# Reading a minibinder interface on a DUF1508 domain-containing protein

The binder covers a surface of the target, a DUF1508 domain-containing protein, built mostly from strands and loops. Arginines and lysines are plentiful there, interspersed with acidic residues, exposed backbone and a small nonpolar patch.

Target sequence: MLPIEEGINMAGKFEIYKDKKGEFRFRLKASNGQIILASEGYKTKQSCNNGITSVMKNAGSEKSFVTKETKTGSRFNMISRNKQVIGTSQTYKSKASRNNGIASVGRNAPGAKIDDTTA

Starting 87-residue minibinder: EDKTKWYMIDIYKDGETLKQKTTKNADGTYTYTKDSSLTVEVAKDKLTATITDKNGNTLTVELDPDNDMAMVIVSIDPKDGTLDYNQ

This is the structural model for those sequences.
């Protein structure tokens, strides 16, 4: 099992990359390097950066997360105020691990640095 | 020494995939390395994807139509690279 593990009060990192279609995406990594949120594709880098800002602003709000259950596990989407999906989590084996993932986004997104690997 | 290998598989709605081995380092940090030992096929209706190891063992996962991608964690037996269904 791959649980979320990181230190208290440490900020994470957003990593911007291009997918195979050439669209921009970001991942939020926890302070220990674990990927805890992956974005939708954006046609421009500016839109991708706007998505990052939205995660930073909204990660502390319970209303920003929508939980999903499948046969293969528990996960969440992060949504904007307009109810658009900004990002999705990995699939967790348990609801408890999924909830720890939500809390991890809340701890790691505010104040995170941005590593733009496309620059 | 960790005998189980964890893979993160990003499955995109257009059928493309990114497959990464997940390594927990001695200092407690995690890194991701591209790896092509598993194959992934998205179903025609885009509601499921099938992950296949080198011996033909499969795992089928559900996709969410509201998302343009999914991140799926699977484990493999490091001795032969086969799917470990005890995830």
């Amino acid at each position: 099992m791959l649980p979320i593990e990181e230190g208290i009060n440490m900020a994470g990192k957003f990593e911007i990359y291009k997918d195979k279609k050439g669209e921009f995406r970001f991942r939020l990594k926890a302070s220990n390097g674990q990927i805890i949120l992956a974005s939708e594709g954006y046609k421009t880098k500016q839109s991708c950066n706007n998505g990052i800002t939205s995660v930073m602003k909204n990660a502390g709000s319970e209303k920003s997360f929508v939980t999903k259950e499948t046969k293969t596990g528990s996960r969440f989407n992060m949504i904007s105020r307009n109810k658009q999906v900004i990002g999705t989590s990995q699939t967790y084996k348990s609801k408890a691990s999924r909830n720890n993932g939500i809390a991890s986004v809340g701890r790691n997104a505010p104040g995170a640095k941005i590593d733009d690997t496309t620059a | 020494e960790d005998k189980t290998k964890w893979y993160m598989i990003d499955i995109y709605k257009d059928g493309e995939t990114l497959k990464q081995k997940t390594t927990k380092n001695a200092d407690g940090t995690y890194t991701y390395t591209k790896d092509s030992s598993l194959t992934v096929e998205v179903a025609k209706d885009k509601l499921t994807a099938t992950i296949t190891d080198k011996n033909g063992n499969t795992l089928t996962v559900e996709l969410d139509p509201d998302n343009d991608m999914a991140m799926v964690i699977v484990s493999i037996d490091p001795k032969d690279g086969t799917l470990d269904y005890n995830q």

All structures here are modeled, and every effect on binding is a prediction rather than a measurement. Each mutant is made from, and compared with, the incumbent, the best design so far. Replacements are always in the binder and carry forward only when their mutant becomes the incumbent.

## Mutant 1

Problem: Loop residue Asp68 salt-bridges target Arg25, while Met71 rests against target Ile35, Ala38, Ser89 and Gln90. What does Asp68His + Met71Tyr do?

Solution: It brings a large predicted loss, with no reliable model of the complex. Histidine lacks the negative charge and tyrosine may crowd the patch, so either could be responsible.

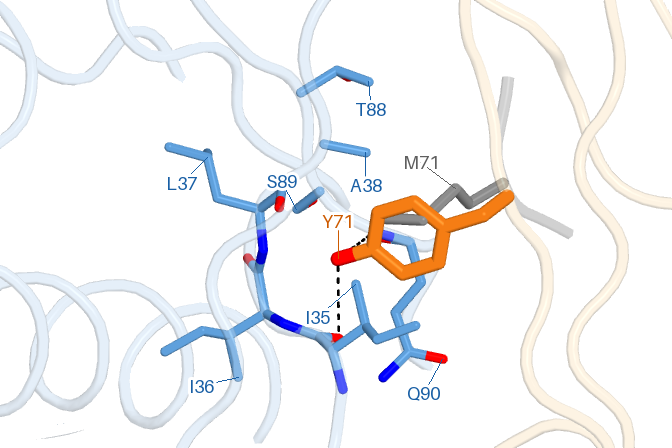
Met71Tyr near target Ile35, Ala38 and Gln90, with the old side chain gray, the new one orange and target residues blue. Dashes in these pictures mark polar contacts in a single prediction; the text goes by what most predictions agree on, which may be fewer bonds.

## Mutant 2

Problem: Asp10 grazes target Tyr17 and Arg27, and loop residue Asp66 salt-bridges target Lys68. How does Asp10Leu + Asp66Leu rank?

Solution: It ranks far worse, and its placement is uncertain. Leucine cannot pair with a charge, so it probably suits these basic neighbors poorly.

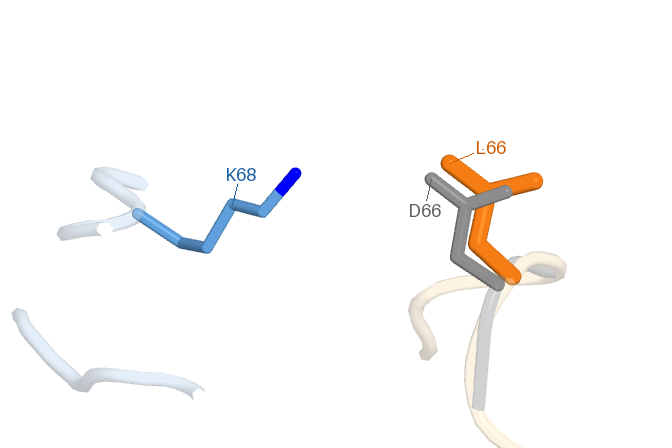
Asp66Leu beside target Lys68.

## Mutant 3

Problem: In the binder's loops, Asp14 brushes target Lys21 and Asn67 hydrogen-bonds to target Asn77 and Thr88. What follows from Asp14Ile + Asn67Asp?

Solution: The mutant is predicted to bind far more weakly, in no dependable orientation. One possible cause is that aspartate lacks asparagine's side-chain hydrogen-bond donor.

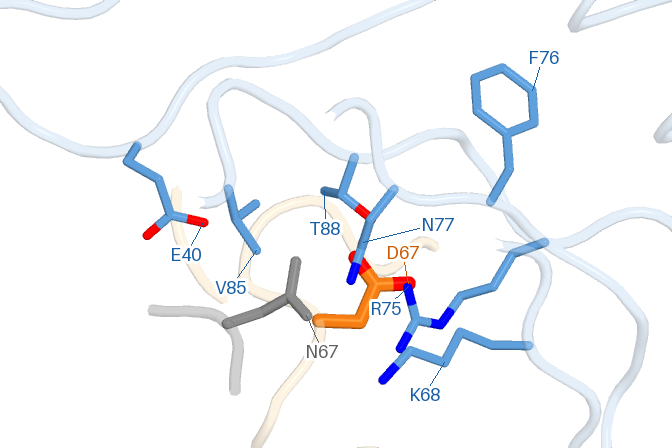
Asn67Asp near target Glu40, Arg75, Asn77 and Thr88.

## Mutant 4

Problem: Asp68 pairs with target Arg25 but lies near the like-charged target Glu40; Val72 has no lasting target contact. How does Asp68Lys + Val72Leu fare?

Solution: It underperforms in silico. Lys68 only skims target Glu40, and Leu72 target Thr91. Reversing the charge removes the Arg25 bridge without creating one to Glu40, which likely contributes.

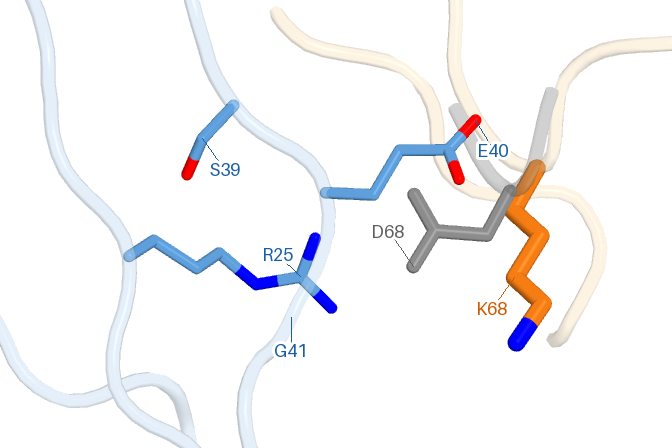
Asp68Lys with target Arg25, Glu40 and Gly41.

## Mutant 5

Problem: Tyr30 lies against target Asn32 and Gln34, pairing backbones with the former, and Glu62 contacts target Thr70 and Lys71. What is expected of Tyr30Asp + Glu62Ile?

Solution: The pair is predicted to diminish binding sharply. The new contacts cannot be trusted, but lost aromatic packing is a plausible cost.

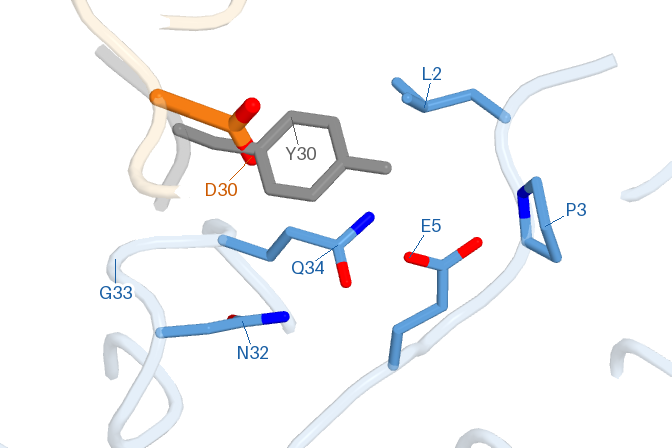
Tyr30Asp beside target Asn32, Gly33 and Gln34.

## Mutant 6

Problem: Tyr12, on the first strand, leans on target Arg25, and Asp66 pairs with target Lys68. Where does Tyr12Arg + Asp66Gly rank?

Solution: It ranks far worse, without a credible bound arrangement. Adding a positive charge and removing a negative one probably works against this basic surface.

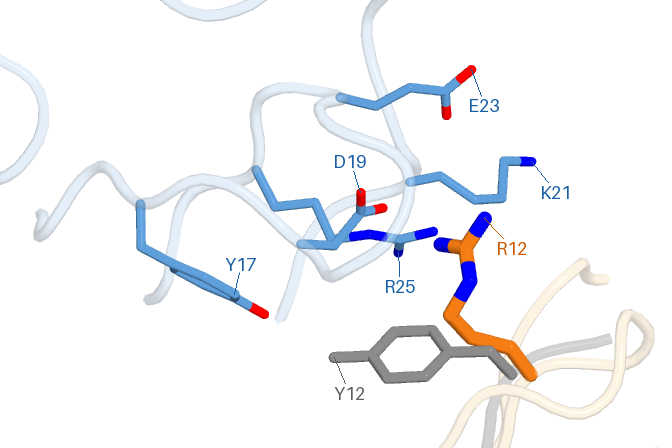
Tyr12Arg near target Asp19, Lys21 and Arg25.

## Mutant 7

Problem: Tyr12 contacts target Arg25, while Tyr32 covers target Ile35 and hydrogen-bonds to its backbone. What does Tyr12Asp + Tyr32His do?

Solution: The result is a predicted loss. Asp12 salt-bridges target Lys21 and Arg25 but approaches target Asp19. His32 still touches target Ile35 and bonds to the backbone of target Gly33. The new bridges may not repay the repulsion and reduced packing.

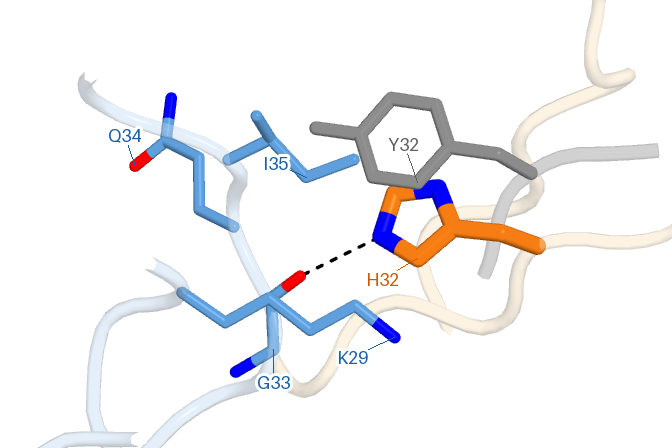
Tyr32His with target Lys29, Gly33 and Ile35.

## Mutant 8

Problem: Met8 sits against target Ile35, and loop residue Asp64 salt-bridges target Lys68 and Arg75. How does Met8Ile + Asp64Leu compare?

Solution: It underperforms badly in silico, leaving its position unresolved. Loss of the salt bridges is a likely cause, though branched isoleucine may also fit poorly.

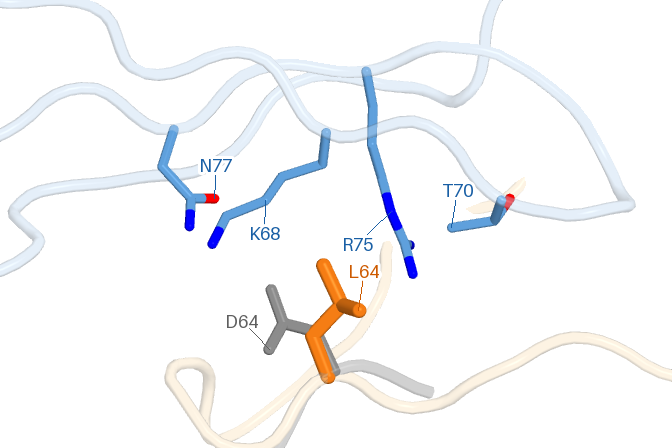
Asp64Leu near target Lys68 and Arg75.

## Mutant 9

Problem: Leu18 scarcely reaches target Arg27, while Asp68 engages target Arg25 and the backbone of target Gly41. What comes of Leu18Tyr + Asp68Glu?

Solution: A large predicted loss follows. Tyr18 meets target Tyr17 and Arg27. Glu68 keeps the salt bridge but loses the Gly41 bond and sits near target Glu23 and Glu40, suggesting that length matters alongside charge.

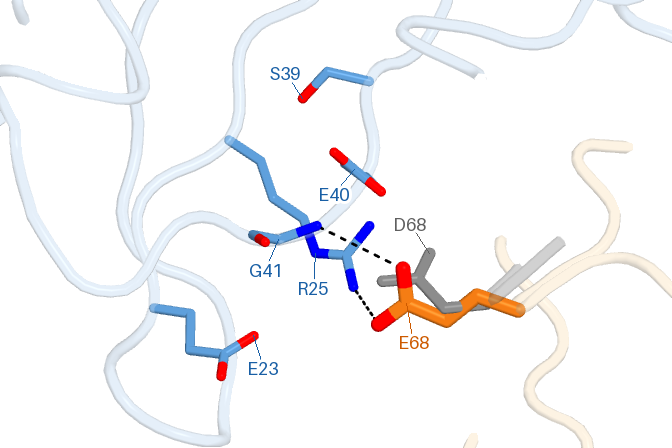
Asp68Glu among target Glu23, Arg25 and Glu40.

## Mutant 10

Problem: Met8 touches target Ile35, whereas Lys24 has no persistent partner on the target. How does Met8Trp + Lys24Leu perform?

Solution: It is predicted to bind much more weakly, and no convincing complex emerges. Rigid tryptophan may fit less readily than flexible methionine, but its effect is not isolated.

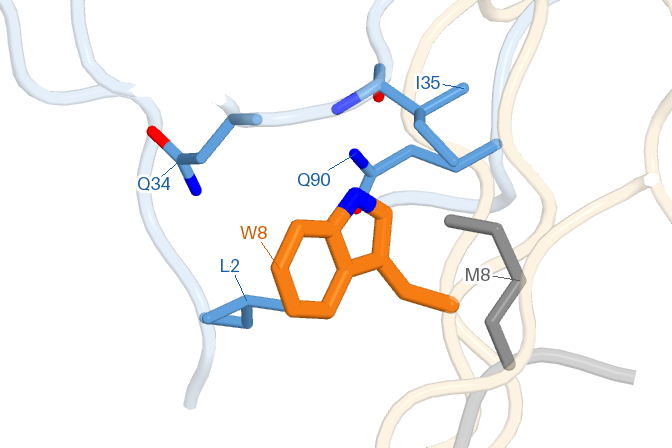
Met8Trp near target Gln34, Ile35 and Gln90.

## Mutant 11

Problem: Strand residues Tyr32 and Ile73 rest on target Ile35 and Gln90, respectively. What is the effect of Tyr32Arg + Ile73Val?

Solution: The mutant ranks far worse. Val73 retains the Gln90 contact. Arg32 leaves Ile35 and salt-bridges target Glu15, probably paying for its closeness to the positive target Arg27 and Lys29.

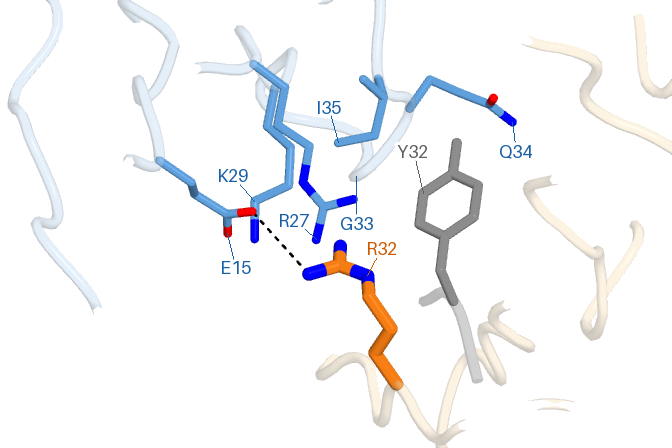
Tyr32Arg with target Glu15, Arg27, Lys29 and Ile35.

## Mutant 12

Problem: Trp6 makes no consistent target contact, while Asn67 bonds to target Asn77 and Thr88. How does Trp6Thr + Asn67Asp fare?

Solution: The predicted loss is large and the bound geometry uncertain. Suspicion falls on Asn67Asp, shared with mutant 3, although neither mutant tests it alone.

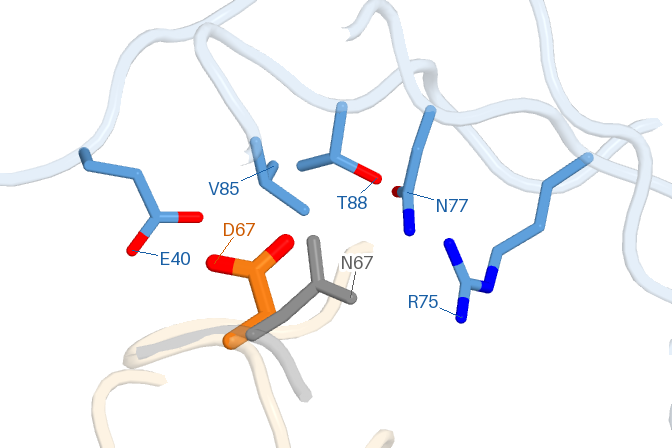
Asn67Asp beside target Arg75, Asn77 and Thr88.

## Mutant 13

Problem: Asp68 salt-bridges target Arg25, and the backbone of terminal Gln87 bonds to target Lys93. What does Asp68Asn + Gln87Phe do?

Solution: It is predicted to diminish binding greatly. Asn68 hydrogen-bonds to target Glu40 but forfeits the salt bridge, and Phe87 only brushes target Thr91, Tyr92 and Lys93. Either lost polar link could matter.

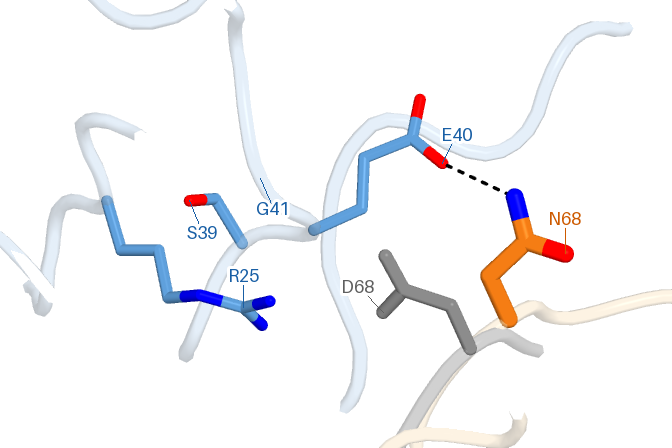
Asp68Asn near target Arg25 and Glu40.

## Mutant 14

Problem: Asp14 lightly contacts target Lys21, and Glu62 lies along target Thr70 and Lys71. How does Asp14Leu + Glu62Leu compare?

Solution: It strongly underperforms in silico and cannot be placed with confidence. Both replacements remove acids near lysines, perhaps weakening electrostatic attraction.

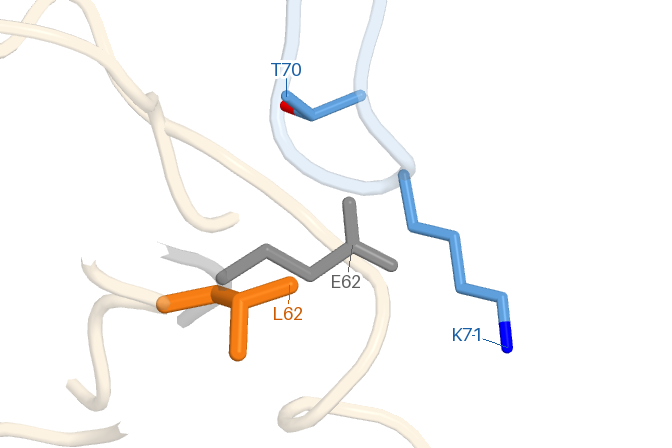
Glu62Leu beside target Thr70 and Lys71.

## Mutant 15

Problem: Asp10 just reaches target Tyr17 and Arg27, and Asp84, on the last strand, has no stable target contact. What follows from Asp10Glu + Asp84Thr?

Solution: A predicted gain makes this the incumbent. Glu10 presses against and hydrogen-bonds to target Tyr17, plausibly through its longer reach. Thr84 only grazes target Lys93, but binder Tyr85 now bonds to target Thr72, and binder Gln87 contacts target Tyr92. Either replacement may contribute.

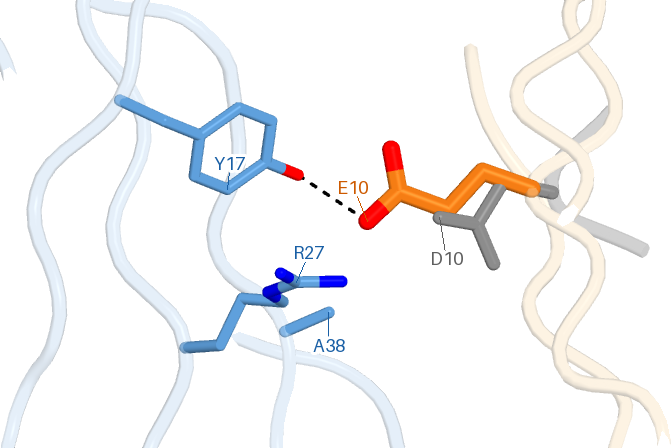
Asp10Glu with target Tyr17, Arg27 and Ala38.

## Mutant 16

Problem: In the incumbent, Glu16 salt-bridges target Lys20, while Tyr32 contacts target Gly33 and Ile35 and bonds to their backbones. How does Glu16Ser + Tyr32Asp rank?

Solution: It ranks better and becomes the incumbent. Ser16 has no regular target partner, while Asp32 salt-bridges target Lys29 despite nearby target Glu15. Binder Glu10 also gains a bridge to target Arg27. These pairings may outweigh the lost contacts.

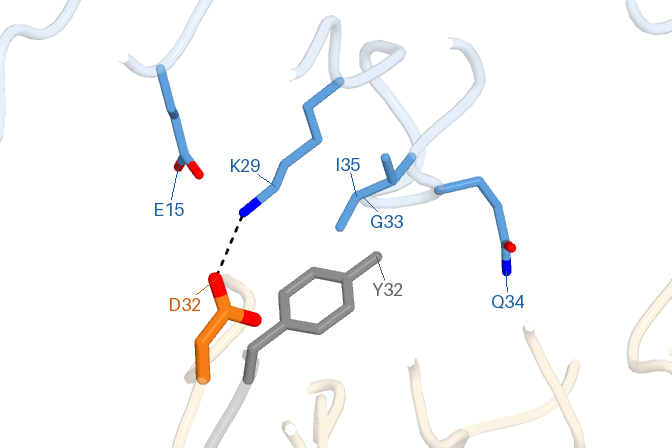
Tyr32Asp near target Glu15, Lys29 and Ile35.

## Mutant 17

Problem: Trp6 now rests on target Gly33 and Gln34, and Asp32 pairs with target Lys29 near target Glu15. What does Trp6Thr + Asp32Tyr do?

Solution: This mutant is predicted to bind more tightly and takes over as incumbent. Thr6 makes no lasting target contact. Tyr32 lies against target Lys29 and Ile35 and regains its bonds to the target backbone, which may explain the gain. Because the accompanying replacements differ, mutants 16 and 17 do not settle tyrosine versus aspartate.

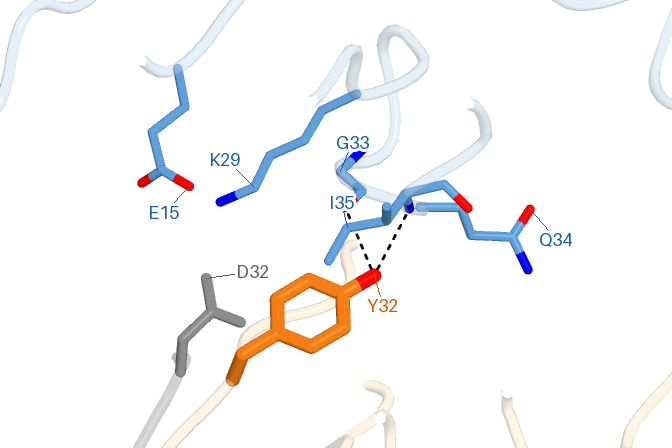
Asp32Tyr with target Lys29, Gly33 and Ile35.

## Mutant 18

Problem: The backbone of Thr17 bonds to target Lys20, and Asn67 now hydrogen-bonds to target Glu40, Arg75 and Asn77. How does Thr17Tyr + Asn67Glu fare?

Solution: It ranks far worse, so the incumbent stays. Tyr17 loses hold of the target. Glu67 salt-bridges target Lys68 and Arg75 and keeps the Asn77 bond. The new bridges apparently fail to offset the lost bonds to target Lys20 and Glu40.

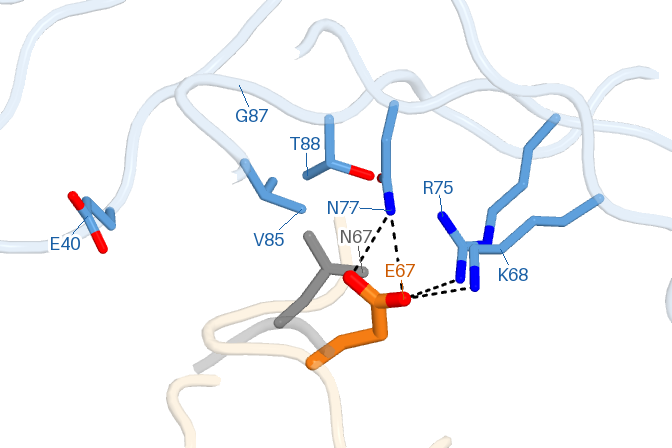
Asn67Glu among target Glu40, Lys68, Arg75 and Asn77.

## What this target wants from a binder

The best design is mutant 17, which ranks far better than the start. It carries Trp6Thr + Asp10Glu + Glu16Ser + Asp84Thr, with position 32 back at tyrosine.

Final sequence: EDKTKTYMIEIYKDGSTLKQKTTKNADGTYTYTKDSSLTVEVAKDKLTATITDKNGNTLTVELDPDNDMAMVIVSIDPKDGTLTYNQ

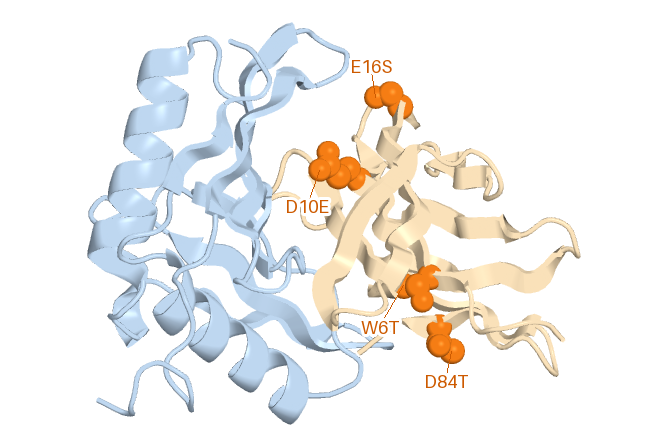
The final complex, with the target pale blue, the binder pale orange and side chains that differ from the start as orange spheres.

Replacements always come in pairs here, so preferences at single positions are inferences. The predictions favor a binder loop of short polar side chains: Asp64 and Asp66 facing target Lys68, Asp64 also reaching target Arg75, neutral Asn67 bonding to target Asn77, and Asp68 meeting target Arg25. At binder position 10, they favor the longer glutamate, which reaches target Tyr17 and Arg27.

For packing, they favor flexible Met8 and Met71 around target Ile35, with Tyr12 on target Arg25 and Tyr30 on target Asn32. Binder position 32 accommodates tyrosine or aspartate beside target Lys29, while binder Tyr85 and Gln87 extend the interface to target Thr72 and Lys93.

The predictions disfavor trading interface acids for nonpolar residues, adding positive charge near the target's arginines, exchanging the methionines at 8 and 71 for rings, making position 67 acidic, and altering the length or charge of Asp68.